# Mutations in a minibinder against a phosphatase-like domain

The target was the beta-lactamase hydrolase-like protein phosphatase-like domain-containing protein from Erythrobacteraceae.

Target sequence: MDGLIDLDNKLHVFTRAPNEADLRDLSRAGIRSVVNLRAPGENGEVLAPVTEGEVAAKSGLAYLSFPVTPADLNARTASTIRAEMEQLPTPIAIHCASGKRASLMALAHWAHRQDAGASEAAAKAEAAGLKVSEADLQPLIEP

Starting binder: MEPREVVKDGREGLYVPKDDLAEGARFQRRLREIGVLVEIERDKENEGYYFVPAEIPEEERRKGEERVERLKREYRRLMREFRRLLEEKRRRR

Modelled complex:
């Protein structure tokens, strides 16, 4: 599916904010849960988070809305989101507006599952084509 | 600066400081389990979030007035449980 990047068989990044058709396509592609990191009313809003949740439910997708701003890009937020993602059916697709916040949170989750550090997560990002750096990842990944 | 009950737009919900986002996430999970979506809004000082139940979906309303009243009762029960949990957390801190 276009815009859907696999980190592993359970965890995916969607590199845009999904519209209704995208949510149906995610379900058709085998995704079982959607995690939305956009705050309500962000520029370029496609679906408001509540509306996205209604559409996701109609497509058979579990849904988590958890707004993240740049000020929230830290290990505490990453671990909170990780704990909630562990309660969701897999595979999970995580998204924001353009994919940066989603990539960081997904890579922090991936790194935790792999017992990997920020350097290894940055290498994973590069291999997957996600445009985030080790410096971006360091604040999110526990030593 | 602790999670607390609020009333926003006539609906009872939670205010959650940024340091306590886990409590907001738990609230959303419990509401999701009964089919209630949550509207999340950042406060104007960017120090926390309001977690407020969305209006009952049209699909649920179409299932009849009895179904709607059952959903409202389940929500009120969950709010009482959260109120007690938050009070206990304050006393144990």
């Amino acid at each position: 599916m276009d815009g859907l990047i696999d980190l592993d068989n359970k965890l995916h990044v969607f590199t845009r904010a999904p519209n209704e058709a995208d949510l149906r396509d995610l379900s058709r592609a085998g995704i079982r849960s959607v995690v939305n990191l956009r705050a309500p009313g962000e520029n370029g809003e496609v679906l408001a988070p509540v509306t996205e949740g209604e559409v996701a439910a109609k497509s058979g997708l579990a849904y988590l809305s958890f707004p993240v701003t740049p000020a929230d890009l830290n290990a505490r937020t990453a671990s909170t989101i990780r704990a909630e993602m562990e309660q969701l059916p897999t595979p999970i697709a995580i998204h924001c507006a353009s994919g940066k916040r989603a990539s960081l949170m997904a890579l922090a989750h991936w790194a935790h599952r792999q017992d990997a550090g920020a350097s290894e997560a940055a290498a994973k990002a590069e291999a997957a084509g996600l445009k985030v750096s080790e410096a971006d990842l360091q604040p999110l990944i526990e030593p | 600066m602790e999670p607390r009950e609020v009333v926003k737009d006539g609906r009872e919900g939670l205010y959650v400081p940024k340091d306590d986002l886990a409590e907001g996430a738990r609230f959303q999970r419990r509401l999701r389990e009964i089919g209630v979506l949550v509207e999340i809004e950042r406060d104007k000082e960017n120090e926390g979030y309001y977690f407020v139940p969305a209006e009952i979906p049209e699909e649920e309303r179409r299932k009849g007035e009895e179904r709607v009243e059952r959903l409202k009762r389940e929500y009120r029960r969950l709010m009482r449980e959260f109120r007690r949990l938050l009070e206990e957390k304050r006393r144990r801190r």

All structures, and all judgments of whether a mutation strengthened, weakened or maintained binding, were computed rather than measured.

1. The first variant was L21Y + L37R. In the starting baseline, L21 on the binder's first helix lay against target F66, and strand residue L37 against target G53 and E54. The pair was expected to hurt greatly, and no reliable complex was predicted. A bulky ring or a long, charged chain may have fitted poorly where leucine had rested.

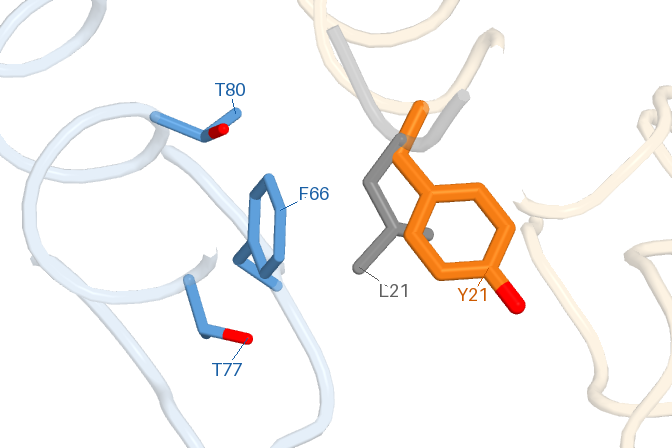
L21Y, overlaid on the baseline pose near target F66, T77 and T80, with the old side chain gray, the new one orange and target residues blue. The close-ups each come from a single predicted structure, whose polar contacts are dashed; some don't hold up in repeat predictions, and the text doesn't count them.

2. A22E + Q28R altered the same helix. A22 grazed target T80, while Q28 lay against target S65 and hydrogen-bonded to its backbone. By the score the variant was far inferior, and its placement was uncertain. Arginine may have been unable to reproduce the amide's bond, although the added glutamate could also have interfered.

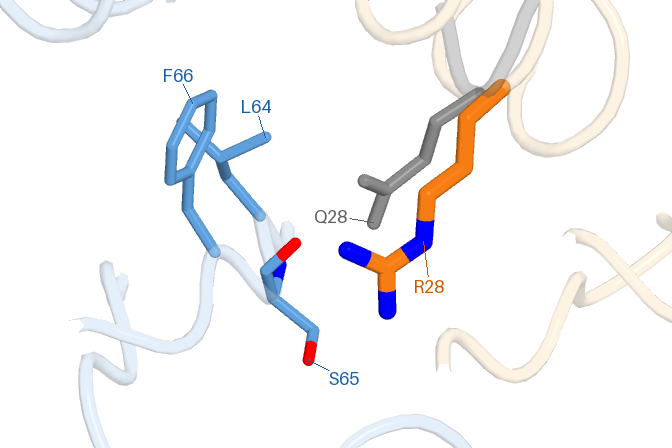
Q28R, overlaid on the baseline pose beside target L64, S65 and F66.

3. I40A shortened a strand residue that rested on target S65 and P67. This was expected to hurt, and left no dependable pose. Alanine's methyl group probably could not supply the nonpolar surface that isoleucine had offered the proline ring.

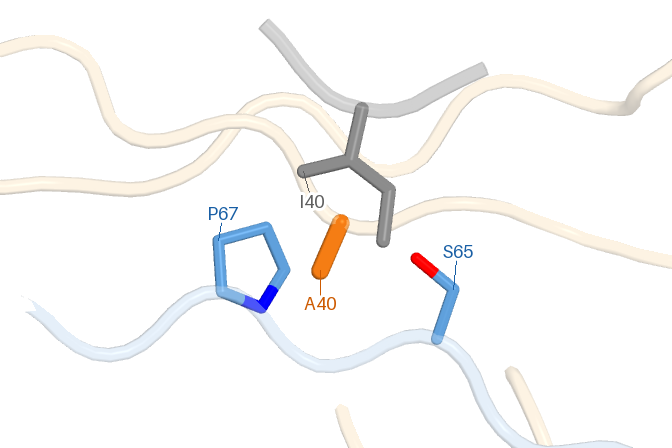
I40A with target S65 and P67.

4. R29K exchanged a helix residue that formed a salt bridge with target E84 and touched target Q87. The variant proved far inferior by the score and could not be docked with confidence. Since lysine kept the charge, arginine's reach and its flat guanidinium group, able to donate several hydrogen bonds, probably mattered.

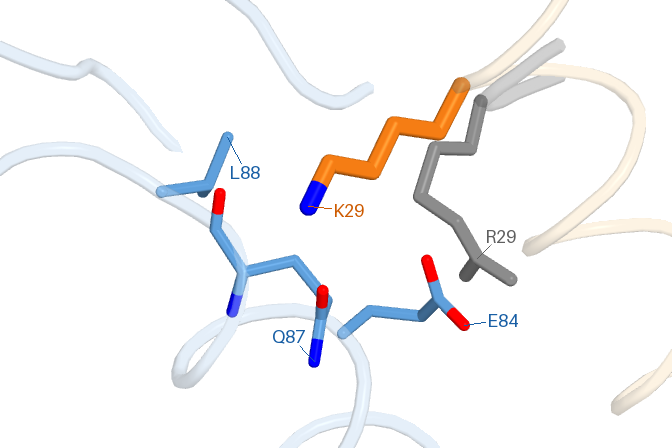
R29K, overlaid on the baseline pose near target E84, Q87 and L88.

5. Q28N + Y49F shortened the amide bonded to the target S65 backbone and removed the hydroxyl from a strand tyrosine lying on target P67. Together they were expected to hurt badly, and no convincing pose emerged. Asparagine may have fallen short of the backbone, or the hydroxyl may have been needed.

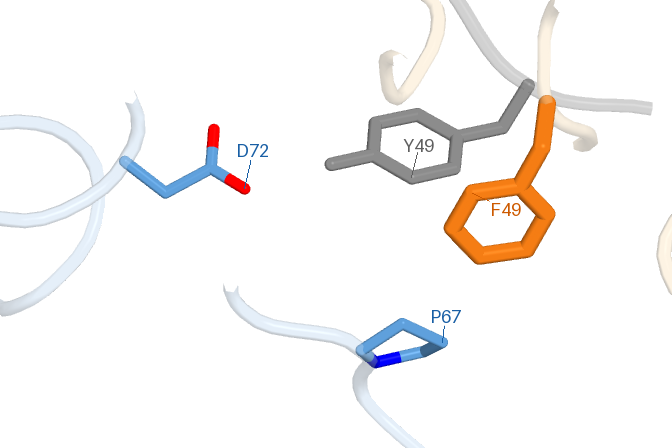
Y49F with target P67 and D72.

6. K18Q neutralized a loop lysine that only brushed target D72. The score rated it far superior, and it became the baseline. Q18 settled against target R76, binder D19 formed a salt bridge with that arginine, and binder L21 and E39 gained target T80 and P40, respectively. Binder A25 lost target F66, L37 lost target E54, and R32 lost its hydrogen bond to the target Y63 backbone. Removing a positive charge near R76 plausibly let the loop approach.

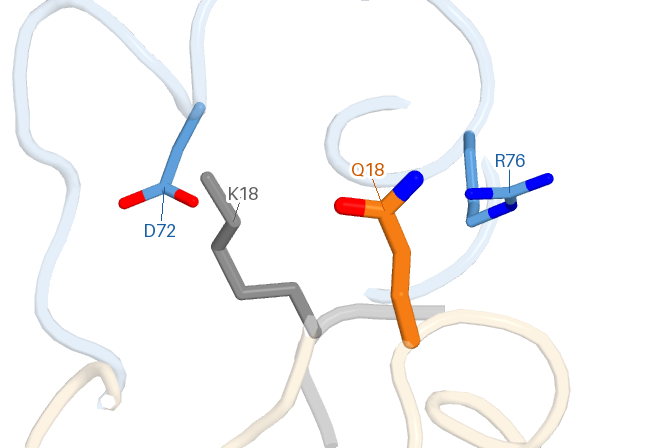
K18Q with target D72 and R76.

7. L37M + R42H changed two residues on one strand. L37 covered target V50 and G53, while R42 touched target A71 and formed a salt bridge with target D72. The combination was expected to hurt substantially. M37 met target Y63 instead; H42 lay on target P67 and T69 and hydrogen-bonded to D72; binder E39 left target P40. The new contacts apparently did not repay the loss of the leucine's seat and the ion pair.

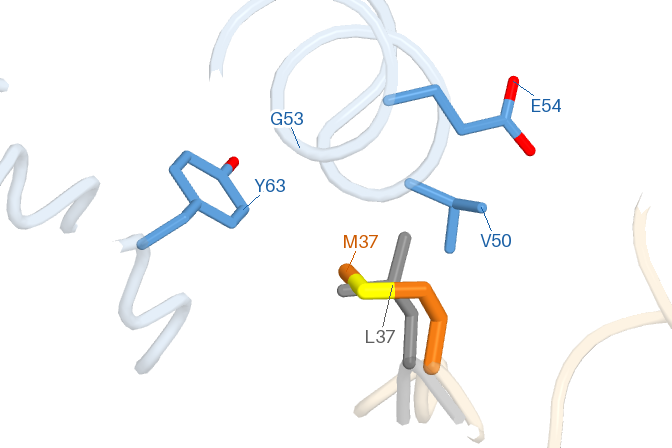
L37M with target V50, G53, E54 and Y63.

8. Q28L + R29I placed hydrocarbon at the helix positions that engaged the target's S65 backbone, E84 and Q87. The result was far inferior by the score, without a trustworthy pose. Neither replacement could form a side-chain hydrogen bond or salt bridge, which likely explained the decline.

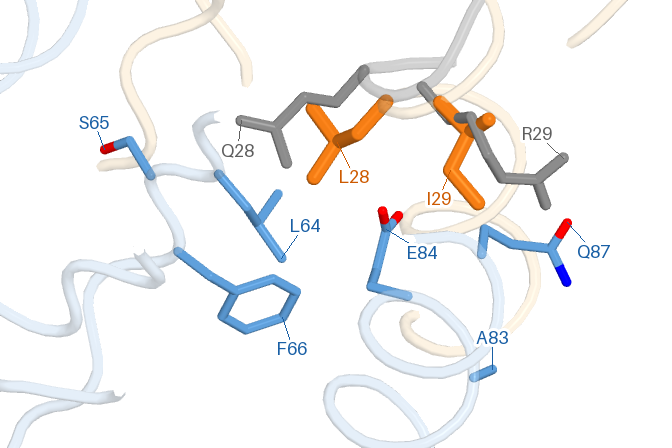
Q28L + R29I with target L64, S65, F66, A83, E84 and Q87.

9. D19E + R83L lengthened the loop aspartate paired with target R76 and replaced a third-helix arginine that had no steady target contact. The pair was expected to help and was carried forward. E19 only skimmed R76 and L83 remained uninvolved, while binder A25 regained target F66. With a salt bridge lost, the contacts did not readily explain the gain.

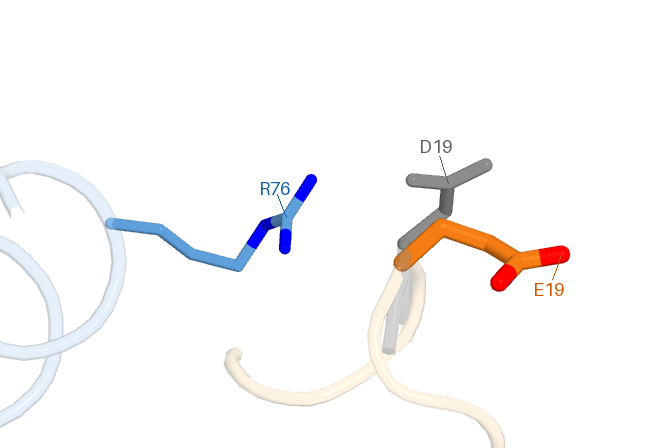
D19E with target R76.

10. Q18F + Q28R replaced the glutamines that met target R76 and the target S65 backbone. This variant scored as far inferior, and its binding mode was unresolved. Q28R had now appeared in two poor variants, consistent with a need for glutamine, although it had not been tested alone.

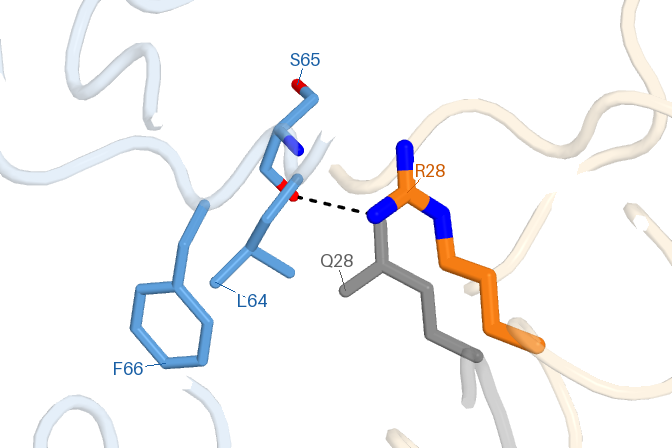
Q28R with target L64, S65 and F66.

11. In A25R + R42S, the helix alanine facing target F66 and E84 was enlarged, and the arginine paired with target D72 was shortened. The mutations were expected to hurt severely, and the model found no secure placement. Crowding at position 25, loss of the salt bridge, or both could have been responsible.

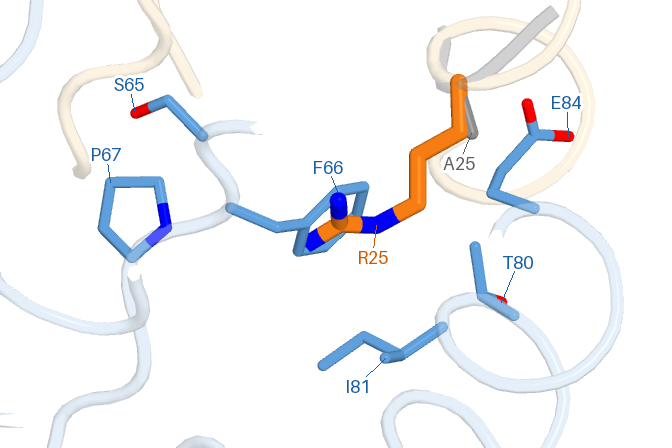
A25R, overlaid on the baseline pose among target S65, F66, P67, T80, I81 and E84.

12. A25V + Y49H enlarged that alanine more modestly and replaced the tyrosine, which now leaned on target D72 and hydrogen-bonded to it. The score placed the variant far below the baseline, with no credible pose. Branched valine may have crowded the helix against the target, while the shorter histidine may have missed D72.

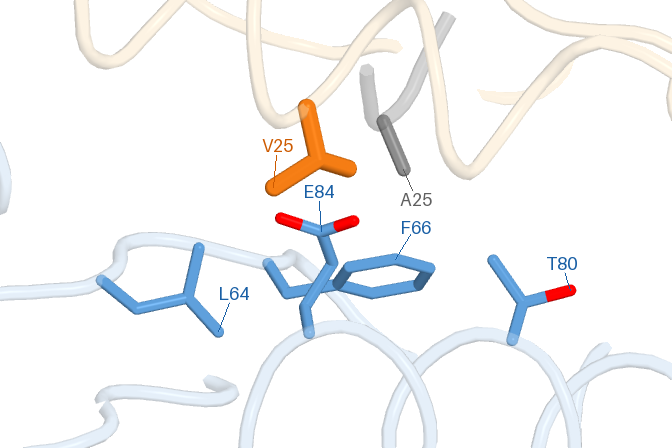
A25V with target L64, F66, T80 and E84.

13. Q18K + L83K restored lysine where glutamine rested on target R76, and put another at the noncontacting helix position. This was expected to hurt. K18 made only glancing contact with R76, K83 still had no steady partner, and binder Y49 no longer packed against target D72. The result fitted repulsion between K18 and R76, although L83K may have contributed.

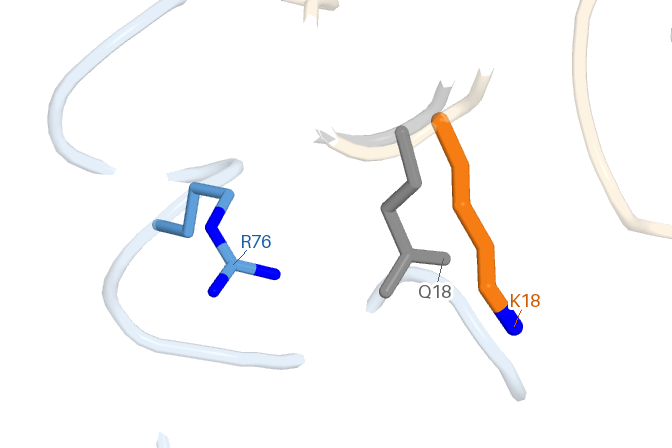
Q18K with target R76.

14. L21V + R29G trimmed the leucine on target F66 and T80 and removed the side chain that engaged target E84 and Q87. The variant was markedly inferior by the score, and no firm pose was obtained. Valine offered less reach, while glycine forfeited the salt bridge and may have loosened the helix.

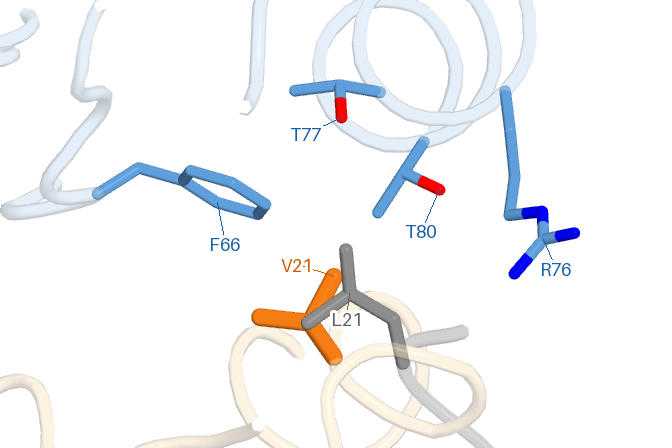
L21V with target F66, R76, T77 and T80.

15. E19Q + A54N neutralized the loop glutamate at the fringe of target R76 and enlarged a strand alanine touching target V50. These mutations were expected to hurt considerably. Both new residues kept the same partners, so the contacts offered no clear explanation. Weaker attraction to R76 and an amide poorly suited to valine were both possible.

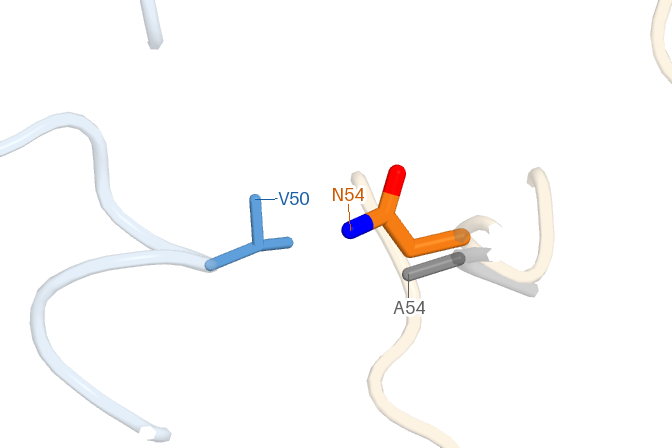
A54N with target V50.

16. E39L + P57L introduced leucines for a strand glutamate on target P40 and a loop proline that grazed target E54. Superior by the score, the variant became the baseline. L39 spanned target P40 and V50, and L57 lay against target E54 and A57. Binder E55 also reached V50, and binder E58 made a backbone hydrogen bond to target E54, although this brought like charges close. Broader nonpolar coverage probably helped, but neither leucine could be credited alone.

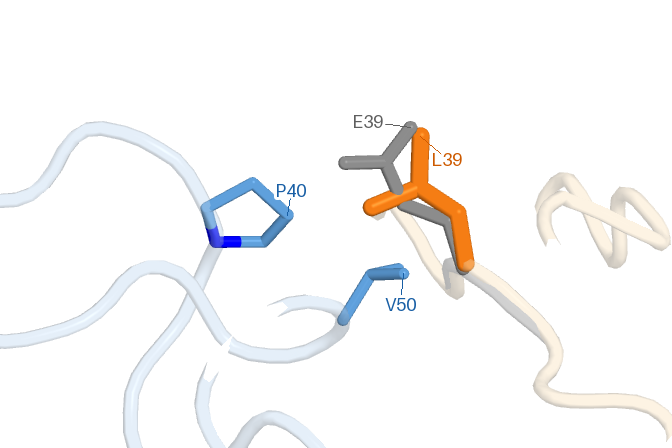
E39L with target P40 and V50.

17. R29Q + I40W removed the charge paired with target E84, beside target Q87, and enlarged the residue on target P67. A large decline was expected, and the pose was indeterminate. Glutamine could not sustain the salt bridge, and tryptophan may have overfilled the space by the proline.

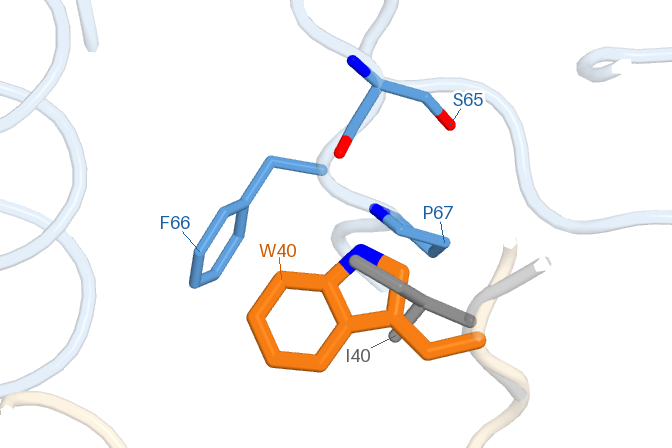
I40W, overlaid on the baseline pose near target S65, F66 and P67.

18. Q28M + L37Y replaced the amide bonded to the target S65 backbone and the leucine on target V50, G53 and E54. By the score this was far inferior, with no well-defined complex. Methionine lacked the amide's bonding groups, and tyrosine may have been too large for the surface over G53.

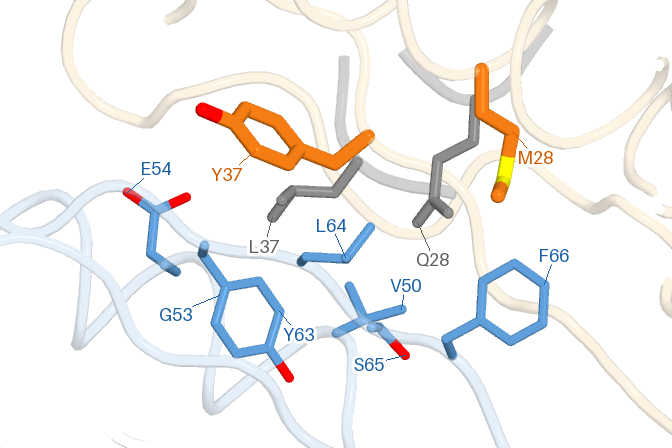
Q28M + L37Y, overlaid on the baseline pose near target V50, G53, E54, Y63, L64, S65 and F66.

The best design was variant 16, carrying K18Q + D19E + E39L + P57L + R83L. It was far superior to the start by the score, and its interface was predicted with confidence.

Final binder: MEPREVVKDGREGLYVPQEDLAEGARFQRRLREIGVLVLIERDKENEGYYFVPAEILEEERRKGEERVERLKREYRRLMREFLRLLEEKRRRR

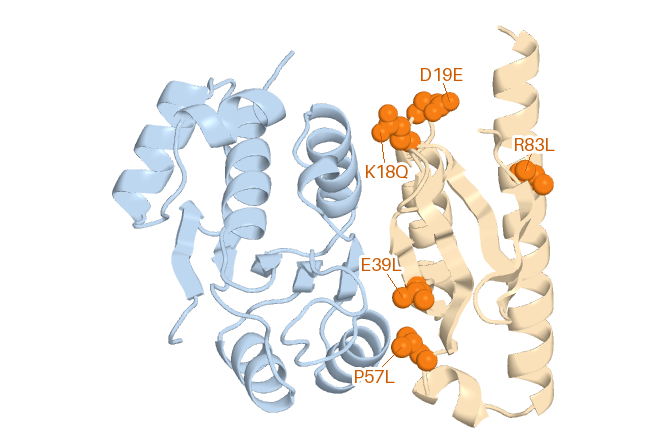
The final complex, with the target pale blue, the binder pale orange and the side chains that differ from the start as orange spheres.

The predictions favored a binder helix with leucine at 21 against target F66 and T80, a small alanine at 25, glutamine at 28 for the target S65 backbone, and arginine at 29 for target E84. On the strands, they favored isoleucine at 40 over target P67, with R42 and Y49 engaging target D72. Leucines at 37, 39 and 57 suited the target patch formed by P40, V50, G53, E54 and A57, beside a salt bridge from binder E58 to target K58. Near target R76, neutral glutamine was preferred at binder position 18.

The predictions disfavored lysine at 18, shortening I40, and even a charge-preserving replacement of R29. Variants that replaced L21, Q28 or L37, enlarged A25, or altered the partners of target D72 also fared poorly, but those preferences were less certain because the mutations came in pairs.